The surface this antibody Fv covers, on a DUF2750 domain-containing protein from Paenibacillaceae, joins a hydrophobic helix face, a loop bearing asparagine and tryptophan, and nearby strands. All structures and binding effects here are computed rather than measured, so they may be mistaken.

Target sequence: MFEECMDALGDNTRIYSLDESVRVIARLVFSFPFTNWGSIDWNSVERKIAIHDVDEIRKLDEFENENELLIIWDEMNLPVVESTLEKILNHFDDVEAVGFNTWIVNMEMNKLIEISHDGRITFGKYDGN

Starting design: VH: QVQLQESGPGLVKPSETLSLTCTVSGFLILFYAFHWVRQAPGKGLEWLGVIQLLGRTDYNTPFTSRLTISVDTSKNQFSLKLSSVTAADTAVYYCAREYEEYFGHWGQGTLVTVSS VL: EIVLTQSPDFQSVTPKEKVTITCRASQSVSSLLHWYQQKPDQSPKLLIKHASTLESGIPSRFSGSGSGTDFTLTINSLEAEDAATYYCQQGYSDKSTFGQGTKLEIK

Computed backbone of the complex, before any changes:
Amino acid sequence: MFEECMDALGDNTRIYSLDESVRVIARLVFSFPFTNWGSIDWNSVERKIAIHDVDEIRKLDEFENENELLIIWDEMNLPVVESTLEKILNHFDDVEAVGFNTWIVNMEMNKLIEISHDGRITFGKYDGN
Amino acid sequence: QVQLQESGPGLVKPSETLSLTCTVSGFLILFYAFHWVRQAPGKGLEWLGVIQLLGRTDYNTPFTSRLTISVDTSKNQFSLKLSSVTAADTAVYYCAREYEEYFGHWGQGTLVTVSS
Amino acid sequence: EIVLTQSPDFQSVTPKEKVTITCRASQSVSSLLHWYQQKPDQSPKLLIKHASTLESGIPSRFSGSGSGTDFTLTINSLEAEDAATYYCQQGYSDKSTFGQGTKLEIK
Repeated sequence: MFEECMDALGDNTRIYSLDESVRVIARLVFSFPFTNWGSIDWNSVERKIAIHDVDEIRKLDEFENENELLIIWDEMNLPVVESTLEKILNHFDDVEAVGFNTWIVNMEMNKLIEISHDGRITFGKYDGN
Repeated sequence: QVQLQESGPGLVKPSETLSLTCTVSGFLILFYAFHWVRQAPGKGLEWLGVIQLLGRTDYNTPFTSRLTISVDTSKNQFSLKLSSVTAADTAVYYCAREYEEYFGHWGQGTLVTVSS
Repeated sequence: EIVLTQSPDFQSVTPKEKVTITCRASQSVSSLLHWYQQKPDQSPKLLIKHASTLESGIPSRFSGSGSGTDFTLTINSLEAEDAATYYCQQGYSDKSTFGQGTKLEIK
């Protein structure tokens, strides 16, 4: 699954080291309101959109100025991967198939797509004070 | 597949520190809260404490002066240390993963005997 | 501290009978009350979550009910494999607690 995803995303995909990946995941957990069981606490996020179709993400203006996004999987020993929104959306099935939950997050860690293991997709903006 | 496995010495002398590790596979511990629960022989389940995301801990009140729960994210492990043990600390020790305030995944348990 | 008191502590039962186990909380736990089965030399196994939701893979003869302070686990037609100790657990408080347990044995 991971190798197929890397093939689909292509040669320009940056794969983080496992050490850097752990630090990035710690930033994610610090930056967004997570539950104690591996998901975003969406009741704590005011600015959110339920996504029913991948094409709804293409219509979001929120990512227009984001050059690179981080793909983070809830799976042991998988690295964080850096890619573009266009490549991620063109290969969305390959991306979501890799792990249990999947997060696509901008470098500033204030915009996030959560792809839940139950198939729910949610976009949110969060500025934790 | 989610698995939790306790490990550590089965025998600890009185007044020493009991030290156990829970090794987690199938998911990253960074995203979950984990609990320690024990059961003295022939007795019921006793909740000991929790380590939450980012390392925040909360302990059962009788244990606050003796109990430390910690995490090693690089090894995907969390640990229990219980100082100044007595025979009353003899028990099977379980680690468990929290989900929606219940415990759906448990380790197999490890017996720790406190004896001279 | 939220104290959970189970009743009975012990019951010897005949196969095919209906068995009822109660759990009373010292204060409201809303619906955050869960039931576990533990067989000798095994880890606890989740049966019922959030008072009444059956865990996947658990036989339908098990059911749970209640909210607030009074909760019930029911086994509608007891089978020999149900001989075990049963525990309730609350997740309402930051500090979780368990009931003292109810041991069921087969006559």

Numbering runs sequentially along each chain, not by an antibody scheme. At the start, heavy-chain F31 in CDR-H1 sits among target I25, L28, V29, F34, D74 and W103. CDR-H2 lies against the helix, and CDR-H3 meets target N36 and W37. No light-chain residue makes steady contact. Each variant is built on, and compared with, the best so far, called the working design.

What does L to I at heavy-chain position 54 do?

Predicted binding is essentially unchanged. In CDR-H2, leucine rests against V29 and F30 of the target helix, while isoleucine keeps only F30. A hydrophobic side chain of the same size seems able to stand in, but offers no gain, so leucine stays.

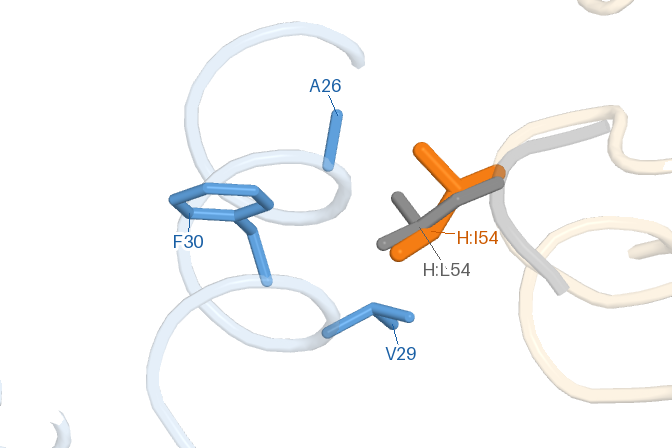
L to I at heavy-chain position 54 near target A26, V29 and F30, with the old side chain gray, the new one orange and target residues blue. In every panel, a dashed line is a polar contact in that particular model; the text counts only contacts that most of the models share.

How does Q to K at heavy-chain position 52 fare?

It improves predicted binding, and lysine enters the working design. Both side chains only graze target N36 from CDR-H2, while heavy-chain L28 picks up a contact with target E75. The replacement adds a positive charge, but the local contacts do not explain the gain.

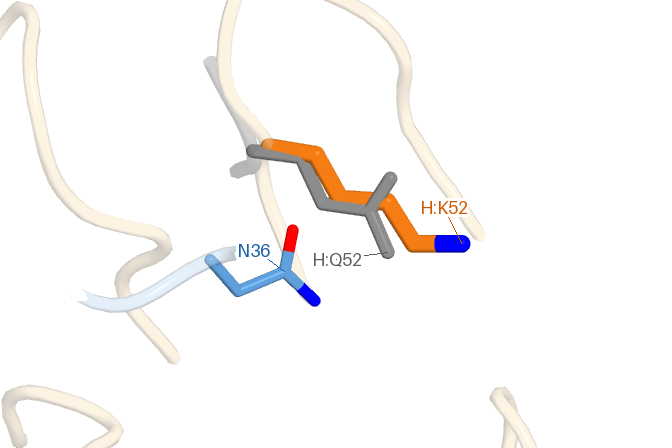
Q to K at heavy-chain position 52, beside target N36.

What happens with Y to N at heavy-chain position 32?

Predicted binding is greatly reduced. This CDR-H1 tyrosine lies against target W37 and G38, and the asparagine variant cannot be placed reliably. A short amide probably cannot replace the broad ring against this loop. Tyrosine is kept.

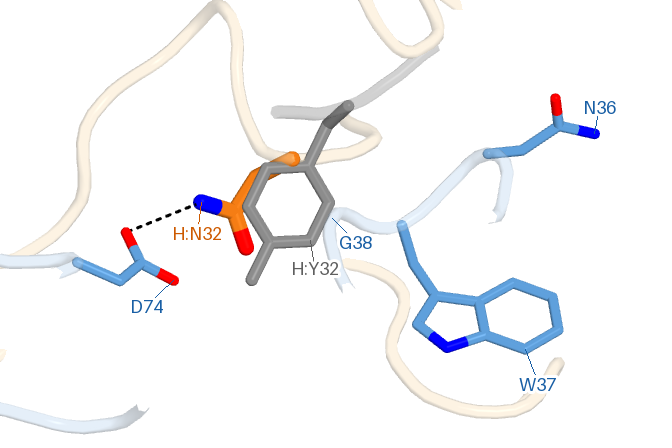
Y to N at heavy-chain position 32, with target N36, W37, G38 and D74.

What about L to I at heavy-chain position 53 together with L to G at position 54?

The pair sharply reduces predicted binding and is dropped. Isoleucine keeps target N36 but loses V29 and F34. Glycine merely skims F30, where leucine covers both V29 and F30. Heavy-chain E98 also loses its hydrogen bond and packing with target N36. Less hydrophobic cover on the helix is a plausible cause, though neither replacement is tested alone.

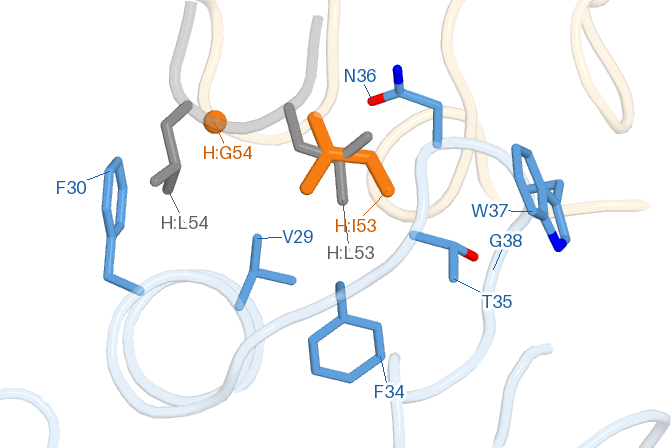
L to I at heavy-chain position 53 and L to G at position 54, near target V29, F30, F34 and N36.

What follows from L to S at heavy-chain position 28?

Predicted binding is improved, so serine is carried forward. The CDR-H1 leucine leans on target E75 and M76, whereas serine only brushes D74, E75 and M76. Elsewhere, heavy-chain L54 gains contact with target A26. A small polar residue may suit this acidic edge, or let the antibody settle closer to the helix.

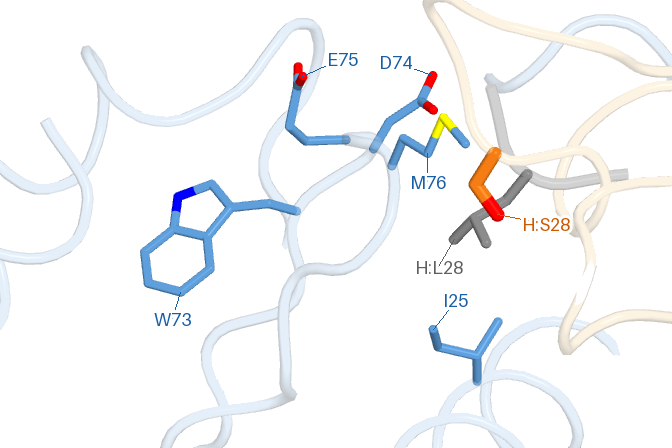
L to S at heavy-chain position 28, beside target D74, E75 and M76.

How do R to K at heavy-chain position 56 and E to H at position 101 act together?

They improve predicted binding, and both join the working design. Position 56, in CDR-H2, has no lasting contact with the target in either form. In CDR-H3, histidine lies against target W37, as glutamate does. Trading a negative charge for an aromatic ring may suit the tryptophan, but the credit cannot be divided between the replacements.

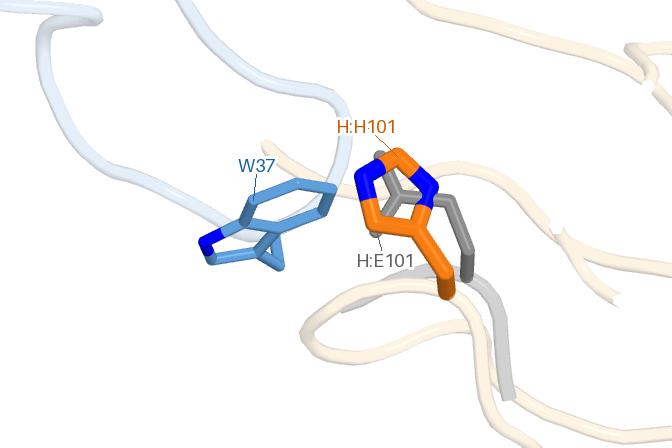
E to H at heavy-chain position 101, beside target W37.

What comes of Y to S at heavy-chain position 99 with H to Y at position 101?

Predicted binding is reduced, and neither is kept. Both original CDR-H3 rings contact target W37. The new tyrosine at 101 still does, but serine at 99 hardly reaches it. Heavy-chain S28 gains a backbone hydrogen bond with target D74. The cost could come from thinner packing at 99, extra bulk at 101, or both.

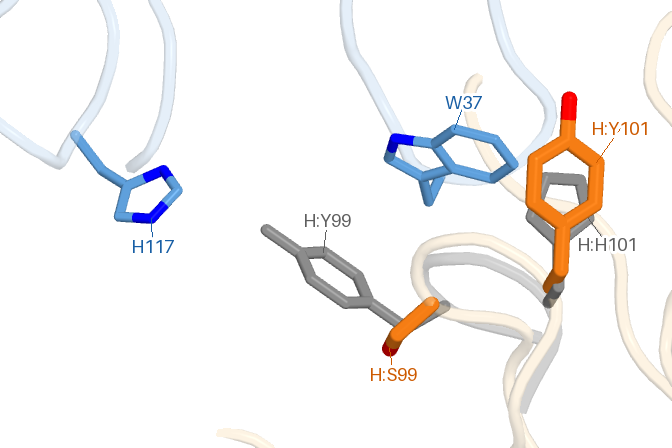
Y to S at heavy-chain position 99 and H to Y at position 101, with target W37 and H117.

What is the effect of L to Y at heavy-chain position 54?

There is a large reduction in predicted binding, so leucine remains. Tyrosine keeps leucine's contacts with target A26, V29 and F30 and adds a hydrogen bond to the A26 backbone. These contacts do not account for the loss, though the larger, more polar ring may fit the helix awkwardly.

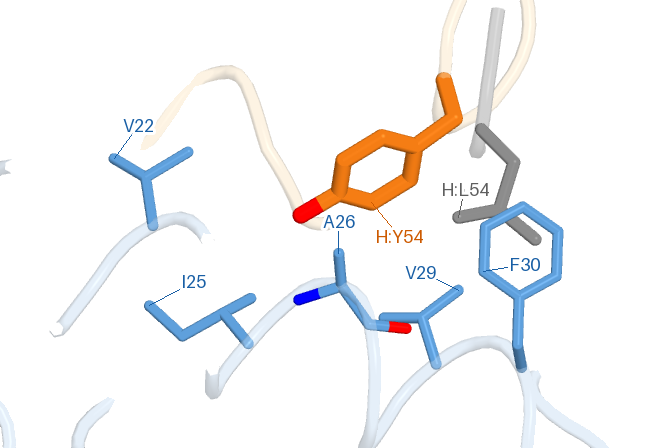
L to Y at heavy-chain position 54, near target A26, V29 and F30.

And Y to Q at heavy-chain position 32?

Predicted binding is strongly reduced, and tyrosine stays. In the working design it contacts target W37, G38 and D74, with a hydrogen bond to D74. Glutamine keeps W37 and bonds to its backbone, but gives up G38 and D74. Heavy-chain F27 now meets target F100, and heavy-chain S28 gains a backbone hydrogen bond with target D74. These additions apparently cannot replace a ring that spans from loop to strand.

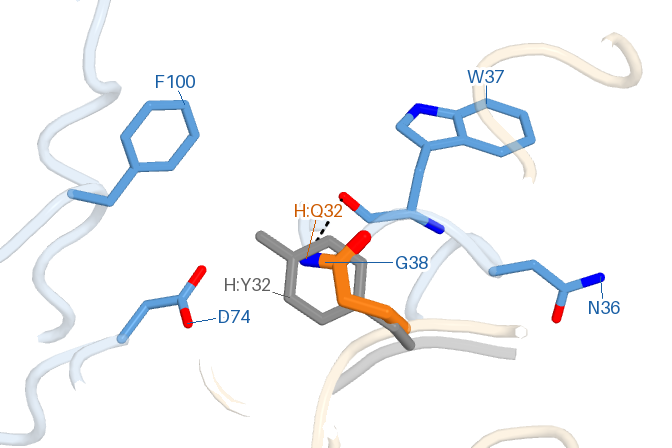
Y to Q at heavy-chain position 32, with target W37, G38, D74 and F100.

How does the design respond to E to S at heavy-chain position 98?

Its predicted binding is greatly reduced. The CDR-H3 glutamate rests against target N36 and hydrogen-bonds to it, while the serine variant yields no dependable bound structure. Serine is probably too short to reach the asparagine, and glutamate is retained.

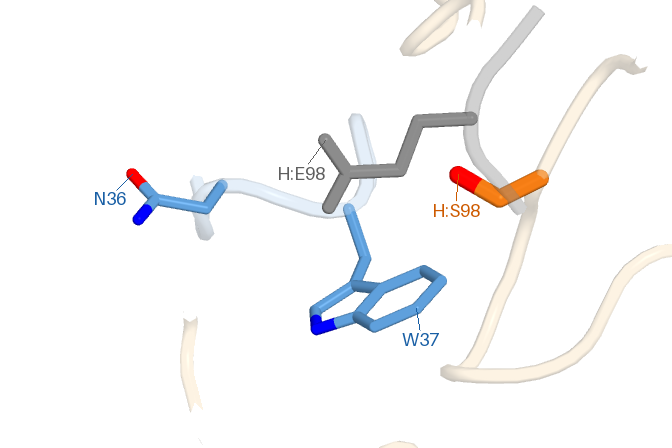
E to S at heavy-chain position 98, near target N36 and W37.

What does H to W at heavy-chain position 101 do?

It reduces predicted binding severely, so histidine stays. Either ring contacts target W37, but with tryptophan, heavy-chain L53 loses target N36 and heavy-chain L54 loses target F30. The bulkier ring may shift the antibody enough to loosen CDR-H2.

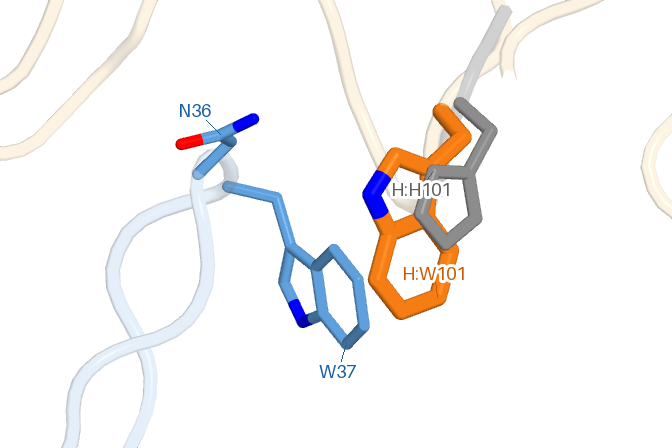
H to W at heavy-chain position 101, with target N36 and W37.

What about E to Y at heavy-chain position 100?

Predicted binding is reduced, and glutamate is kept. Both side chains lie against target W37 from CDR-H3, so the contacts leave the difference unexplained. An aromatic neighbour for the tryptophan is evidently no automatic benefit.

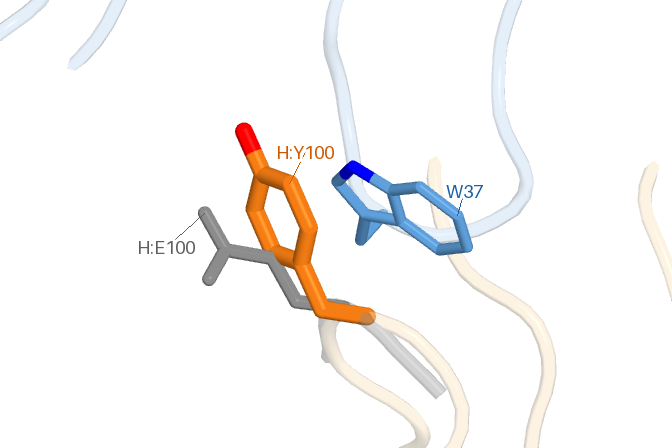
E to Y at heavy-chain position 100, beside target W37.

What happens when Y to H at heavy-chain position 32 accompanies A to L at position 33?

Predicted binding is sharply reduced, and both are discarded. Tyrosine spans target W37, G38 and D74, while alanine sits against target N36, their backbones hydrogen-bonded. The variant's placement is too uncertain to assign contacts. Histidine may fall short of D74, and leucine may crowd the backbone pairing, but their effects cannot be separated.

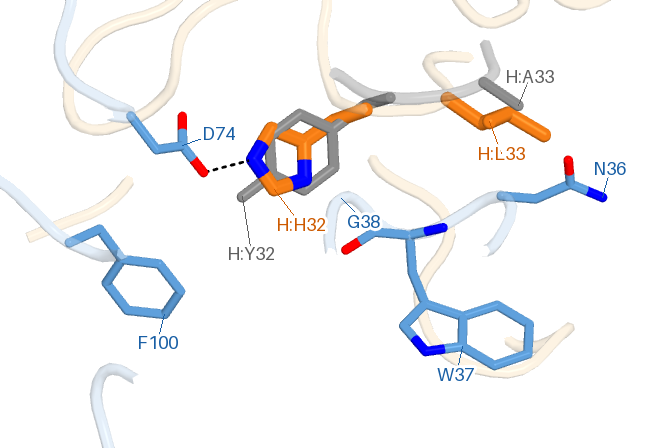
Y to H at heavy-chain position 32 and A to L at position 33, near target N36, W37, G38 and D74.

How do L to V at heavy-chain position 30 and K to V at position 52 fare?

Together they greatly reduce predicted binding, leaving the working design as it is. The CDR-H1 leucine contacts target I25, and the lysine lightly touches target N36. With the valines, no trustworthy arrangement emerges. Shorter reach toward the helix and removal of the previously favorable lysine could each contribute.

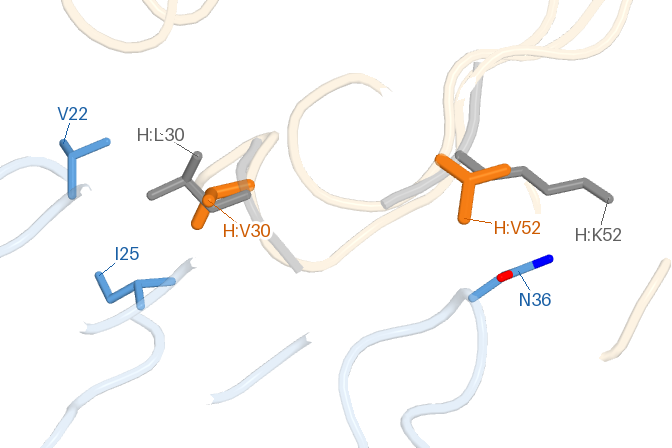
L to V at heavy-chain position 30 and K to V at position 52, with target V22, I25 and N36.

What results from S to I at heavy-chain position 28 plus L to P at position 53?

Predicted binding is about unchanged, and the pair is not adopted. Isoleucine makes fuller contact than serine with target D74 and E75, while proline keeps target N36 but loses V29 and F34. Packing against target G38 passes from heavy-chain Y32 to F31, and heavy-chain L54 loses target A26. Gains and losses may cancel, or each replacement may matter little.

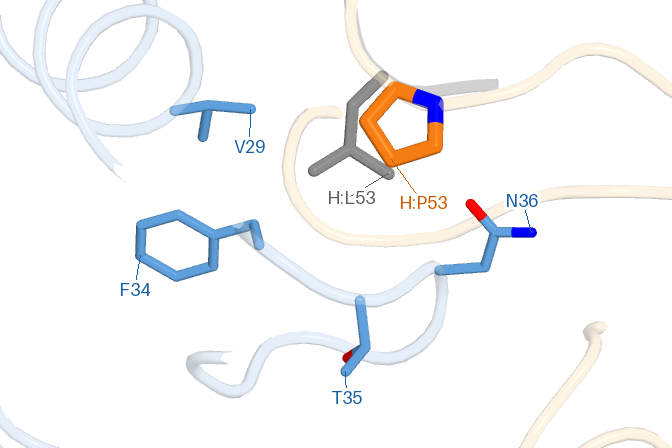
L to P at heavy-chain position 53, near target V29, F34, T35 and N36.

What is the effect of F to I at heavy-chain position 31?

The replacement reduces predicted binding, so phenylalanine stays. Its ring reaches target I25, V29, F34, D74 and W103. Isoleucine keeps D74, W103 and the backbone hydrogen bond to G38, and also rests against G38, but loses I25, V29 and F34. Heavy-chain L30 gains target V22, while heavy-chain L54 loses target A26. The smaller side chain probably underfills this largely hydrophobic pocket.

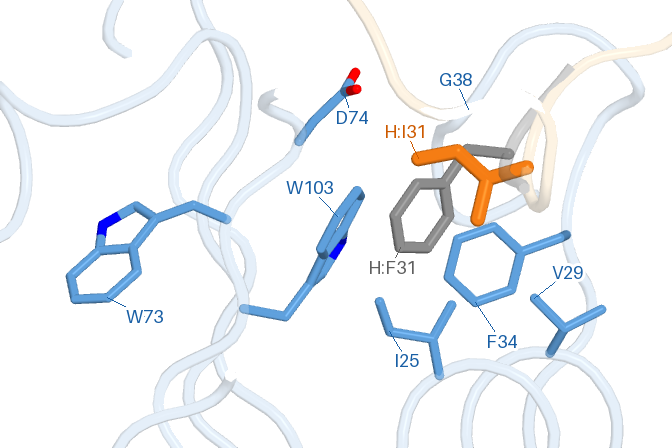
F to I at heavy-chain position 31, among target I25, V29, F34, G38, D74 and W103.

Which design is best overall?

It carries four heavy-chain replacements: L to S at position 28, Q to K at position 52, R to K at position 56 and E to H at position 101. Its predicted binding is greatly improved over the start, and its interface is modelled with confidence.

Final design: VH: QVQLQESGPGLVKPSETLSLTCTVSGFSILFYAFHWVRQAPGKGLEWLGVIKLLGKTDYNTPFTSRLTISVDTSKNQFSLKLSSVTAADTAVYYCAREYEHYFGHWGQGTLVTVSS VL: EIVLTQSPDFQSVTPKEKVTITCRASQSVSSLLHWYQQKPDQSPKLLIKHASTLESGIPSRFSGSGSGTDFTLTINSLEAEDAATYYCQQGYSDKSTFGQGTKLEIK

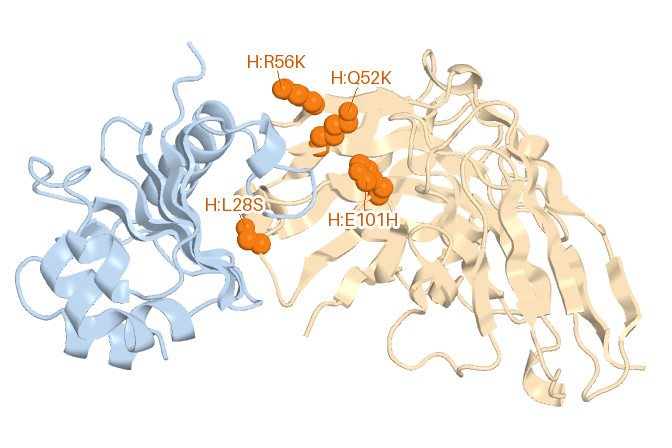
The whole final complex, with the target pale blue, the binder pale orange and side chains that differ from the start as orange spheres.

What does this target want from a binder?

The predictions favor a heavy-chain interface built on aromatic F31 in the hydrophobic pocket, Y32 bridging target W37 and D74, and E98 hydrogen-bonding to target N36. The best design also keeps a small heavy-chain A33 at the backbone pairing and leucines at 30, 53 and 54 along the helix, with isoleucine tolerated at 54. Around target W37, the favored set is heavy-chain Y99, E100 and H101, the last tested as a gain only alongside K56. At the margins, heavy-chain S28 and K52 improve predicted binding despite little direct contact.

The predictions argue against shrinking heavy-chain positions 31, 32 or 98, and against tyrosine at 54 or 100 and tryptophan at 101. Added bulk or a new hydrogen bond appears to count for less than a side chain that fits its site.